# Designing an antibody Fv against pilus assembly protein HicB

The target is pilus assembly protein HicB from Secundilactobacillus: MTTQDHLGNDIELNLTLDAQLYSRLTAIAADKGLPLNAYIVSVLEQVKVSETFEKRQVIGQQVTGRALAADDLVSVAGIYYRYQLADQRPVDPSAKYVVIAANGNSLTLRQL

The starting Fv, numbered sequentially along each chain: VH: EVQLVESGGGLVQPGGSLRLSCAASGFTLSGYSMHWVRQAPGKGLEWVASIMTLVGRTSYADSVKGRFTISADTSKNTAYLQMNSLRAEDTAVYYCARLQRGEDGSPYLAYWGQGTLVTVSS VL: DIQMTQSPSSLSASVGDRVTITCRASQSIDILLAWYQQKPGKAPKLLIYSASTLQSGVPSRFSGSRSGTDFTLTISSLQPEDFATYYCQQLLSKPLTFGQGTKVEIK

Computed backbone of the complex, before any changes:
């Protein structure tokens, strides 16, 4: 990986996937009209070297509005963060939110 | 078996201080938000304070802010409520409770201790 | 702050009666409401969370429902052990406020 491979440089990996994950990825790939392998590669190609590892792990994660109730912090991937809502409206407990930015211990959440 | 046991209540003069303890067993305190709820004699329930124990984030009702301090000692699996500048209106049974969340993230107070009585009187 | 208005403040009923207790939230709280039972000298006991979900070990004669900001606890057939005070609580935002309570007395 750290060096450019020669021509014909595809590398094969054997992965063991949880059955539920496999089913979800297969459904998404079918919806996009892609072979599963091509879809998985397209997701992996979105990993960018220029961002911190920590920020990359949380962006795109989803939380329920109900998980934002009662406490001032939200748990994402086992870590508590402060949060702000992108639209600056009150929490809608019936909605879902996605992490669109991470700045230190603070997340920006957008309602889906 | 989840259990919460409060202690440290008693009779104290106005302006005095007390520290309440909430000893937890059957679970590790660090994974939960812990809450204090009080009930004055013959009255309803009033939320007082909470702590998110893993990170130490605290919150207080306006009626106690600046006078009460909630804390936790994870090595002793115990939450505390330090009550300073006590007033007659702080007379109540003080309960500790553990916040629980359902699968959809919905919070609720599932486990309660037996309560400890604090009486503030001249 | 979110106010919880609970009614009635007390009621008397006979064993076997259907009993209904209501709470109104001062603003939308979605389903984030719990019902508690408290007997004299005892801690509150959770009956219902998320407006209508029955806590494990609670008898099926207890049920909860929601219409907008109005919430109802129903006891379908009152039993002698149901003599208690009942409280609702909102769990959307701090302070996590309670209703004033409803005392249920057995005739």
């Amino acid at each position: 990986m750290t060096t450019q491979d020669h021509l014909g440089n595809d590398i094969e990996l054997n992965l063991t996937l949880d059955a539920q994950l496999y089913s979800r990825l297969t459904a998404i790939a079918a919806d996009k009209g892609l072979p599963l392998n091509a879809y998985i590669v397209s997701v992996l190609e979105q990993v960018k070297v220029s961002e911190t590892f920590e920020k990359r792990q949380v962006i795109g994660q989803q939380v329920t509005g109900r998980a934002l109730a009662a406490d001032d912090l939200v748990s994402v991937a086992g870590i508590y963060y402060r949060y702000q809502l992108a639209d600056q409206r009150p929490v809608d407990p019936s909605a879902k939110y996605v992490v669109i930015a991470a700045n230190g211990n603070s997340l920006t959440l957008r309602q889906l | 078996e989840v259990q919460l046991v409060e202690s440290g209540g008693g009779l104290v003069q106005p302006g005095g201080s007390l520290r309440l303890s909430c000893a937890a067993s059957g679970f590790t305190l660090s994974g939960y938000s812990m809450h204090w709820v009080r009930q004055a004699p013959g009255k309803g329930l009033e939320w007082v304070a909470s702590i998110m124990t893993l990170v130490g984030r605290t919150s207080y009702a306006d009626s106690v802010k600046g006078r009460f301090t909630i804390s936790a000692d994870t090595s002793k699996n115990t939450a505390y409520l330090q009550m300073n500048s006590l007033r007659a209106e702080d007379t109540a049974v003080y309960y500790c409770a553990r916040l629980q969340r359902g699968e959809d993230g919905s919070p609720y107070l599932a486990y309660w201790g037996q309560g400890t009585l604090v009486t503030v009187s001249s | 702050d979110i106010q919880m208005t609970q009614s009635p403040s007390s009621l008397s009923a006979s064993v076997g009666d259907r009993v209904t207790i209501t709470c109104r939230a001062s603003q939308s709280i979605d389903i984030l409401l719990a019902w508690y039972q408290q007997k004299p000298g005892k801690a509150p006991k959770l009956l219902i969370y998320s407006a209508s979900t029955l806590q494990s070990g609670v008898p099926s004669r207890f049920s909860g429902s929601r219409s907008g900001t109005d919430f109802t606890l129903t006891i379908s057939s009152l039993q002698p052990e149901d003599f208690a005070t009942y409280y609702c609580q909102q769990l959307l935002s701090k302070p996590l406020t309670f209703g004033q309570g409803t005392k249920v007395e057995i005739k």

Nothing here is measured in a lab; the structures and the verdict on each change are all computed predictions.

## The target stretch from Thr64 to Asp72

Round 1 makes heavy-chain Asp104→His + Pro107→Ala in CDR-H3. Asp104 forms a salt bridge with target Arg66 and a backbone hydrogen bond to target Thr64, while Pro107 rests on target Ala69 and Ala70. The pair is expected to reduce affinity sharply. No reliable pose emerges, so new contacts cannot be read; lost charge pairing or a floppier loop could be responsible.

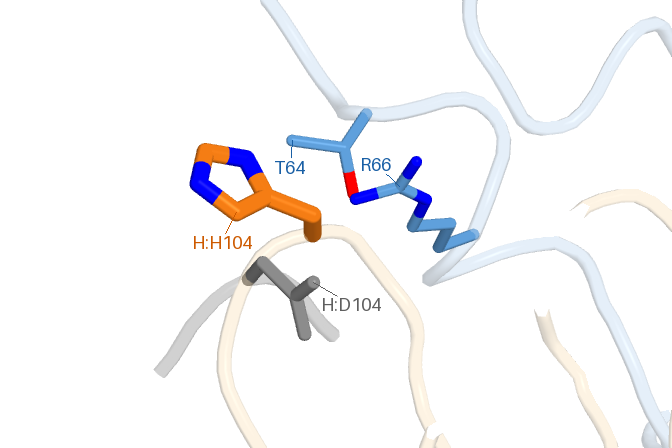
Heavy-chain Asp104→His overlaid on the earlier pose near target Thr64 and Arg66, with the old side chain gray, the new one orange and target residues blue. Dashes in these pictures mark polar contacts in a single prediction; the text goes by what most predictions agree on, which may be fewer bonds.

Round 2 tries heavy-chain Ser33→Asn + Ser106→His. Ser33 hydrogen-bonds to target Asp71, and Ser106 only grazes target Arg66. A large drop in affinity is expected, and the complex cannot be placed confidently. Asparagine may be too long to reproduce the hydroxyl's bond, though the histidine could also contribute.

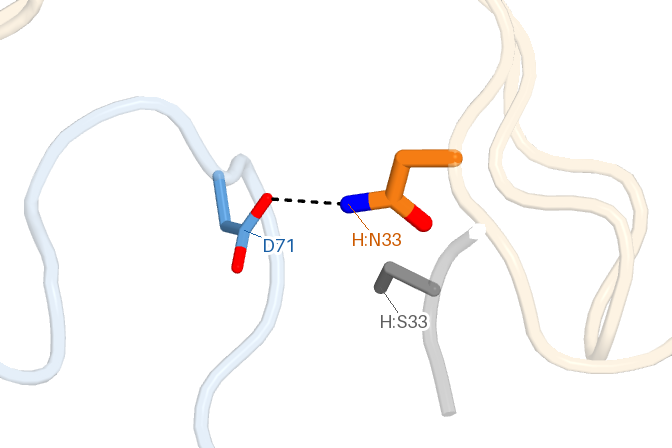
Heavy-chain Ser33→Asn beside target Asp71.

Round 3 combines heavy-chain Arg101→Phe + light-chain Lys94→Asn. Both original residues pair with target Asp71, and Arg101 also hydrogen-bonds to the target backbone at Arg66, Ala67 and Ala69. Expected affinity falls steeply, with no dependable pose. Stripping positive charge from around an aspartate is a plausible cause, and a phenyl ring has no donors for the backbone.

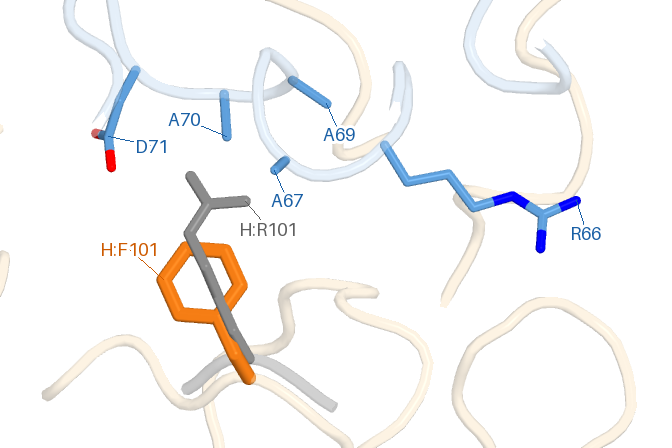
Heavy-chain Arg101→Phe overlaid on the earlier pose near target Arg66, Ala67, Ala69 and Asp71.

Round 4 brings heavy-chain Ser33→Arg + Arg57→His + Pro107→Val + light-chain Asp30→Ser. Ser33 bonds to target Asp71, Arg57 pairs with target Asp72, and Pro107 covers target Ala69 and Ala70. Asp30 pairs with target Arg66 and lies against target Pro93 and Ser94. The set is expected to reduce affinity greatly. With so much disturbed and no trustworthy pose, the blame cannot be assigned.

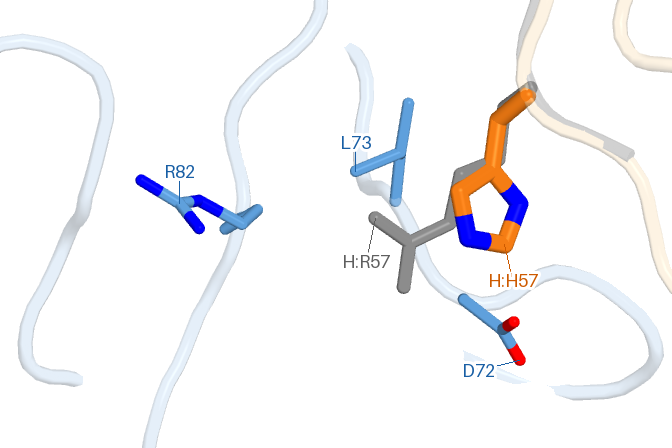
Heavy-chain Arg57→His overlaid on the earlier pose near target Asp72, Leu73 and Arg82.

In round 5 the changes are heavy-chain Gly105→Asp + Pro107→Tyr. Gly105 skims target Thr64, Arg66 and Ala67, just along from the alanines under Pro107. Affinity is expected to be much lower, and docking is uncertain. Glycine and proline both shape a backbone, so replacing them may distort CDR-H3.

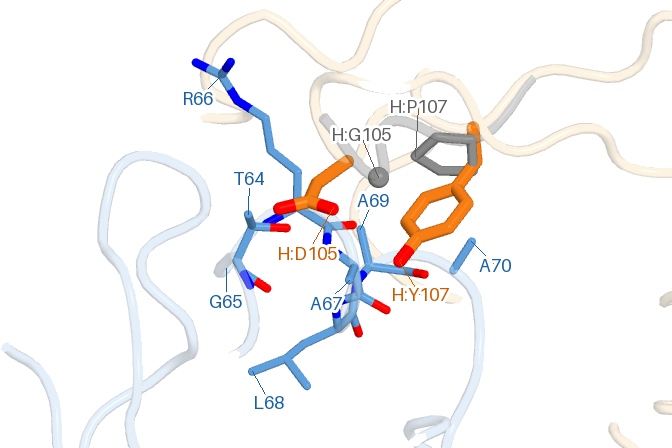
Heavy-chain Gly105→Asp + Pro107→Tyr overlaid on the earlier pose along target Thr64 to Ala70.

Round 6 pairs heavy-chain Pro107→Ala + light-chain Leu92→Gly. Both original residues meet target Ala70, the proline by packing and the leucine through a backbone-to-backbone hydrogen bond; Leu92 also touches target Pro93. This is expected to reduce affinity severely and yields no convincing pose. Glycine could still make that bond, so lost nonpolar surface and added flexibility seem likelier explanations.

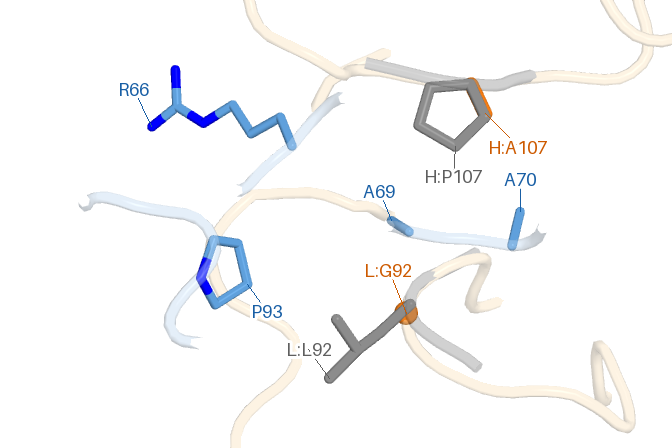
Heavy-chain Pro107→Ala + light-chain Leu92→Gly overlaid on the earlier pose near target Ala69, Ala70 and Pro93.

Round 7 tests heavy-chain Arg101→Leu + light-chain Asp30→Gln. The arginine engages target Asp71 and the nearby backbone, and the aspartate pairs with target Arg66. The prediction is a major loss of affinity, without a settled pose. Both replacements are neutral, which probably forfeits the match to the target's charges.

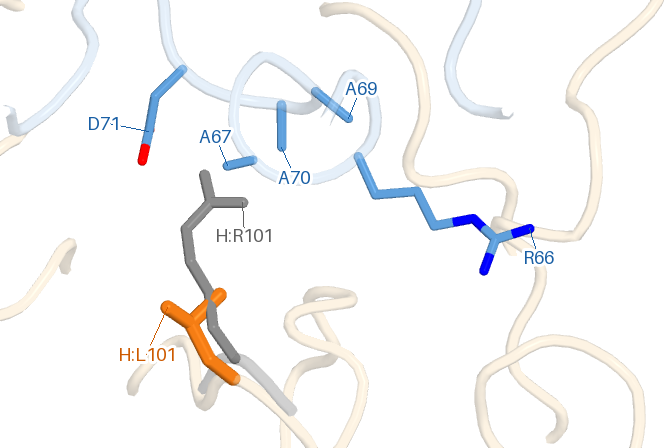
Heavy-chain Arg101→Leu overlaid on the earlier pose near target Arg66, Ala67, Ala69 and Asp71.

## The flanking loops and CDR-H3

Round 8 makes heavy-chain Arg57→Tyr + Gly105→Trp + light-chain Leu32→Ile + Leu91→Val. Arg57 pairs with target Asp72, and Leu32 sits against target Arg66 and Pro93. Gly105 brushes target Thr64, Arg66 and Ala67, and Leu91 brushes target Ala69 and Ala70. Expected affinity is far lower, and the pose is unresolved. A tryptophan in glycine's space is an obvious suspect, but it is not tested alone.

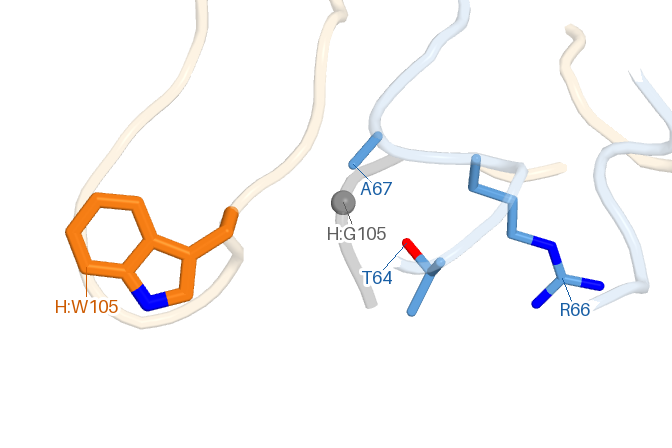
Heavy-chain Gly105→Trp overlaid on the earlier pose near target Thr64, Arg66 and Ala67.

Round 9 tries heavy-chain Gly102→Ala + Ala110→Asp, at CDR-H3 positions with no persistent target contact. The pair is expected to enhance affinity and becomes the running best. Neither new residue settles against the target, so contacts do not explain the gain. Perhaps the loop is better held in its binding shape.

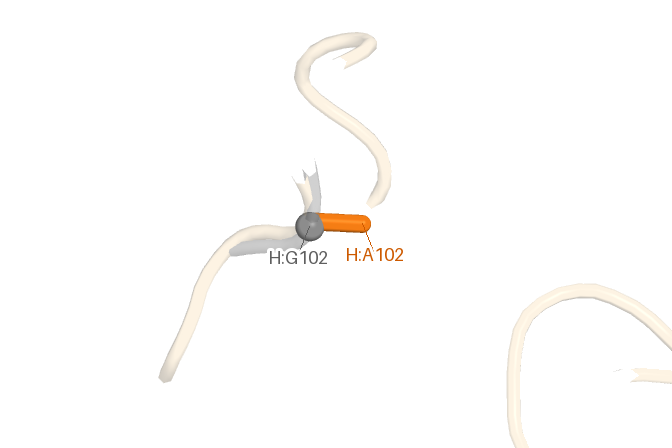
Heavy-chain Gly102→Ala, with no target residue close enough to be drawn.

Building on that design, round 10 makes heavy-chain Met52→Arg + Pro107→Val. Met52, in CDR-H2, lies against target Asp71, Leu73 and Tyr80, while Pro107 still covers target Ala69 and Ala70. Together they are expected to reduce affinity drastically, leaving no credible pose. A charge may sit badly on the leucine and tyrosine, but every variant lacking Pro107 has fared as poorly.

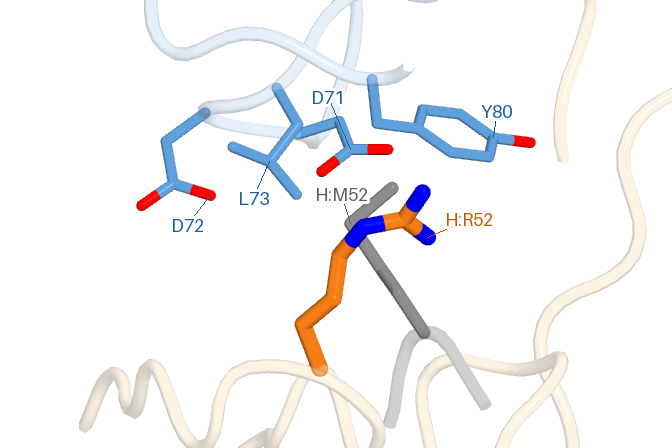
Heavy-chain Met52→Arg near target Asp71, Asp72, Leu73 and Tyr80.

Round 11 tests heavy-chain Arg101→Ile + Asp104→Ser. Arg101 holds target Asp71 and the neighbouring backbone, and Asp104 holds target Arg66 and Thr64. A steep fall in affinity is expected, again with an unreliable pose. As in earlier rounds at these positions, the likely cost is CDR-H3's charge pairing and hydrogen bonding.

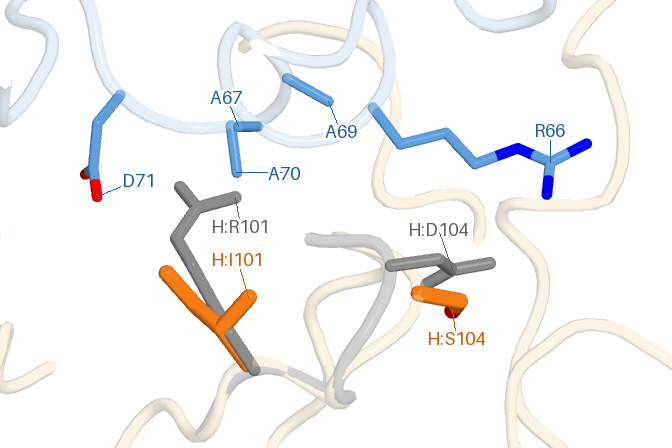
Heavy-chain Arg101→Ile + Asp104→Ser overlaid on the earlier pose near target Arg66, Ala67, Ala69 and Asp71.

## Around target Leu73, Tyr80 and Arg66

Round 12 combines heavy-chain Leu54→Tyr + light-chain Ile31→Ala, where the leucine touches target Tyr80 and the isoleucine touches target Arg66. This is expected to reduce affinity, though less drastically. Tyr54 keeps the Tyr80 contact, but Ala31 hardly reaches Arg66. Heavy-chain Ser106 gains a hydrogen bond to that arginine, while heavy-chain Arg101 loses its bond to target Ala67 and light-chain Asp30 leaves target Ser94. Thinner packing around Arg66 may be the cause.

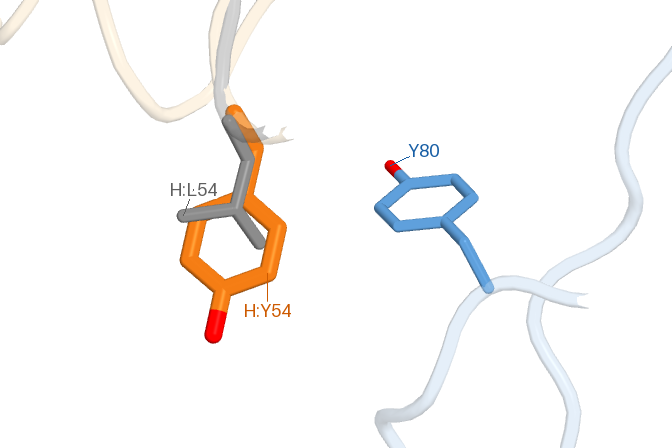
Heavy-chain Leu54→Tyr beside target Tyr80.

Round 13 makes heavy-chain Ser33→Glu + Leu54→Tyr + Gly105→Arg + light-chain Asp30→Thr. In that order, the original residues bond to target Asp71, touch target Tyr80, skim the stretch around target Arg66 and pair with Arg66 itself. Expected affinity plunges, and no clear pose is found. Repulsion is a reasonable guess, with glutamate placed near Asp71 and arginine near Arg66.

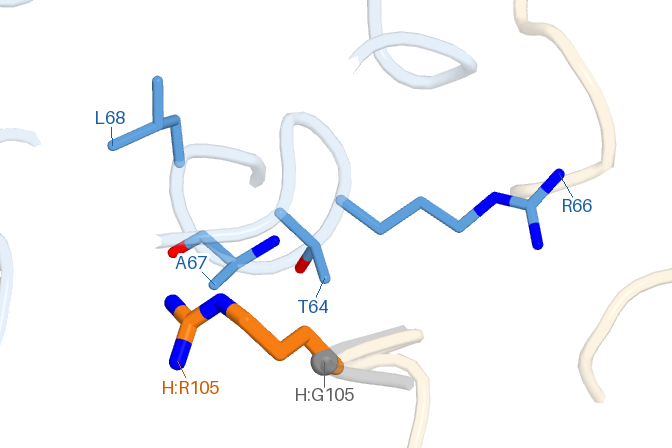
Heavy-chain Gly105→Arg overlaid on the earlier pose near target Thr64, Arg66, Ala67 and Leu68.

Round 14 tries heavy-chain His35→Lys + Arg57→Phe. His35, in CDR-H1, has no lasting target contact. Arg57 lies on target Asp72 and Leu73 and pairs with the aspartate, but is also near the positive target Arg82. The changes are expected to enhance affinity and join the running best.

Lys35 forms a salt bridge with target Asp71, and Phe57 keeps the packing on Asp72 and Leu73. Light-chain Lys94 now pairs with Asp72, giving up a bond to the backbone of target Ala70, which light-chain Leu91 now engages. Heavy-chain Arg101 also packs against target Ala67. The positive charge seems better placed, reaching the aspartates without crowding Arg82. Histidine and tyrosine at position 57 also removed that charge, but their accompanying changes may have masked any benefit.

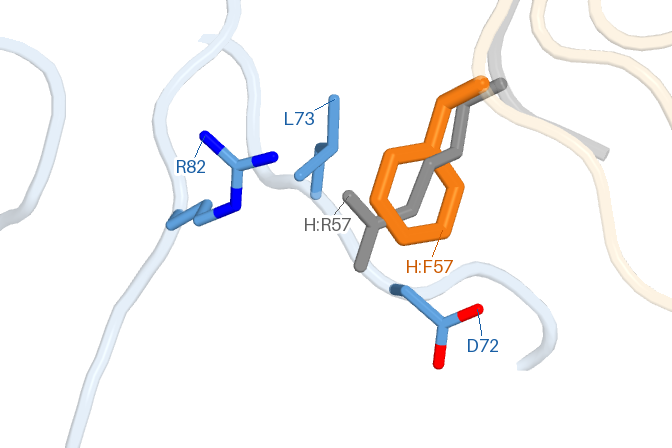
Heavy-chain Arg57→Phe near target Asp72, Leu73 and Arg82.

Round 15 makes light-chain Asp30→Phe + Ile31→Pro in CDR-L1. Asp30 pairs with target Arg66 and touches target Pro93 and Ser94, while Ile31 leans on Arg66. Affinity is expected to drop a long way. Phe30 lies on target Asp92 and Pro93, the salt bridge is gone, and Pro31 only grazes Arg66. Heavy-chain Ser106 picks up a hydrogen bond to that arginine, apparently a poor substitute for the lost charge and packing.

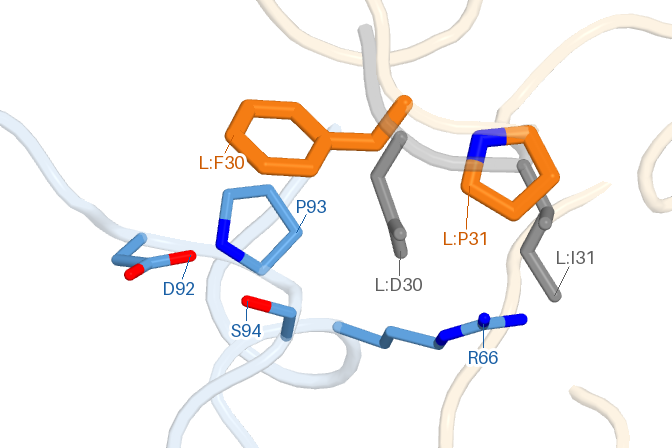
Light-chain Asp30→Phe + Ile31→Pro near target Arg66, Asp92, Pro93 and Ser94.

Round 16 tests heavy-chain Met52→Phe + Thr53→Ser + Ser106→Gln + Leu109→Phe. Met52 touches target Asp71, Leu73 and Tyr80, Ser106 grazes target Arg66, and the others make no stable target contact. The set is expected to enhance affinity and is kept.

Phe52 rests on Leu73 and Tyr80, Gln106 packs against Arg66, and Ser53 and Phe109 still have no steady contact. On the heavy chain, Phe57 now reaches Asp71 and the Gly56 backbone bonds to target Arg82. Leu54 leaves Tyr80, and Arg101 loses its bond to the Arg66 backbone and its packing on target Ala67. An aromatic ring on the nonpolar patch and fuller cover for Arg66 are plausible reasons, though no change is isolated.

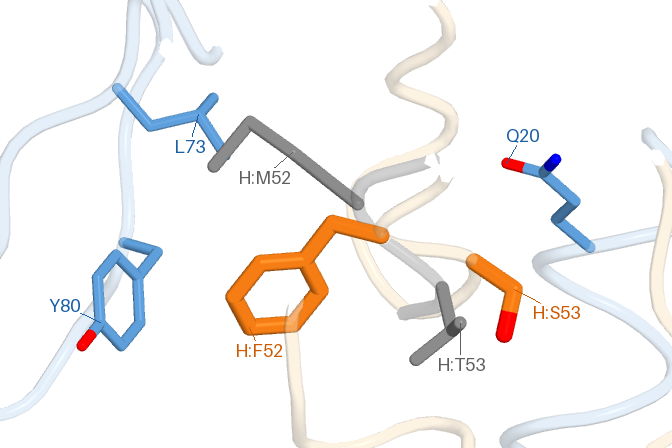
Heavy-chain Met52→Phe + Thr53→Ser near target Leu73, Tyr80 and Gln20, with the old binder overlaid on the new pose.

## The whole interface

The best design carries the changes from rounds 9, 14 and 16, all on the heavy chain. It has a confidently predicted interface and is expected to enhance affinity greatly over the start.

Its sequence is: VH: EVQLVESGGGLVQPGGSLRLSCAASGFTLSGYSMKWVRQAPGKGLEWVASIFSLVGFTSYADSVKGRFTISADTSKNTAYLQMNSLRAEDTAVYYCARLQRAEDGQPYFDYWGQGTLVTVSS VL: DIQMTQSPSSLSASVGDRVTITCRASQSIDILLAWYQQKPGKAPKLLIYSASTLQSGVPSRFSGSRSGTDFTLTISSLQPEDFATYYCQQLLSKPLTFGQGTKVEIK

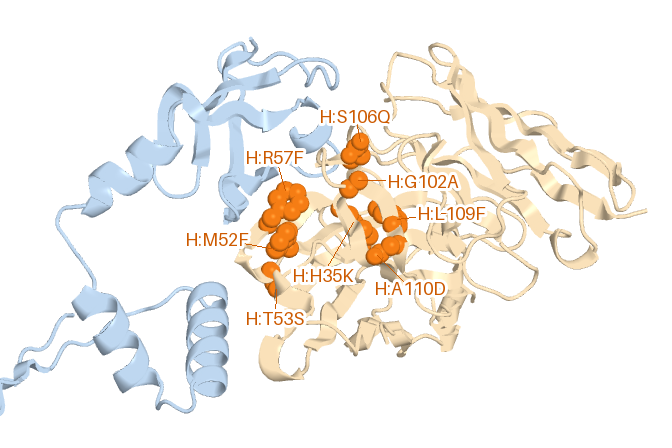
The final complex, with the target pale blue, the binder pale orange and side chains that differ from the start as orange spheres.

Since changes always come in groups, preferences at single positions are inferences. Around target Arg66, the predictions favor acids at heavy-chain Asp104 and light-chain Asp30, with packing from light-chain Ile31 and Leu32 and heavy-chain Gln106. Target Asp71 and Asp72 suit donors and positive charge: heavy-chain Ser33 and Lys35, and light-chain Lys94.

Between these charged sites, the predictions favor heavy-chain Arg101 bonding to the target backbone at Ala67 and Ala69. Heavy-chain Pro107 and light-chain Leu96 pack on target Ala70, while light-chain Leu91 and Leu92 bond to it through their backbones. The patch at target Leu73 and Tyr80 suits nonpolar residues, here heavy-chain Phe52, Val55 and Phe57.

The predictions argue against neutralizing or shrinking the partners of target Arg66, replacing heavy-chain Arg101 or Pro107, enlarging heavy-chain Ser33 or Gly105, and placing positive charge at heavy-chain position 52 or near target Arg82.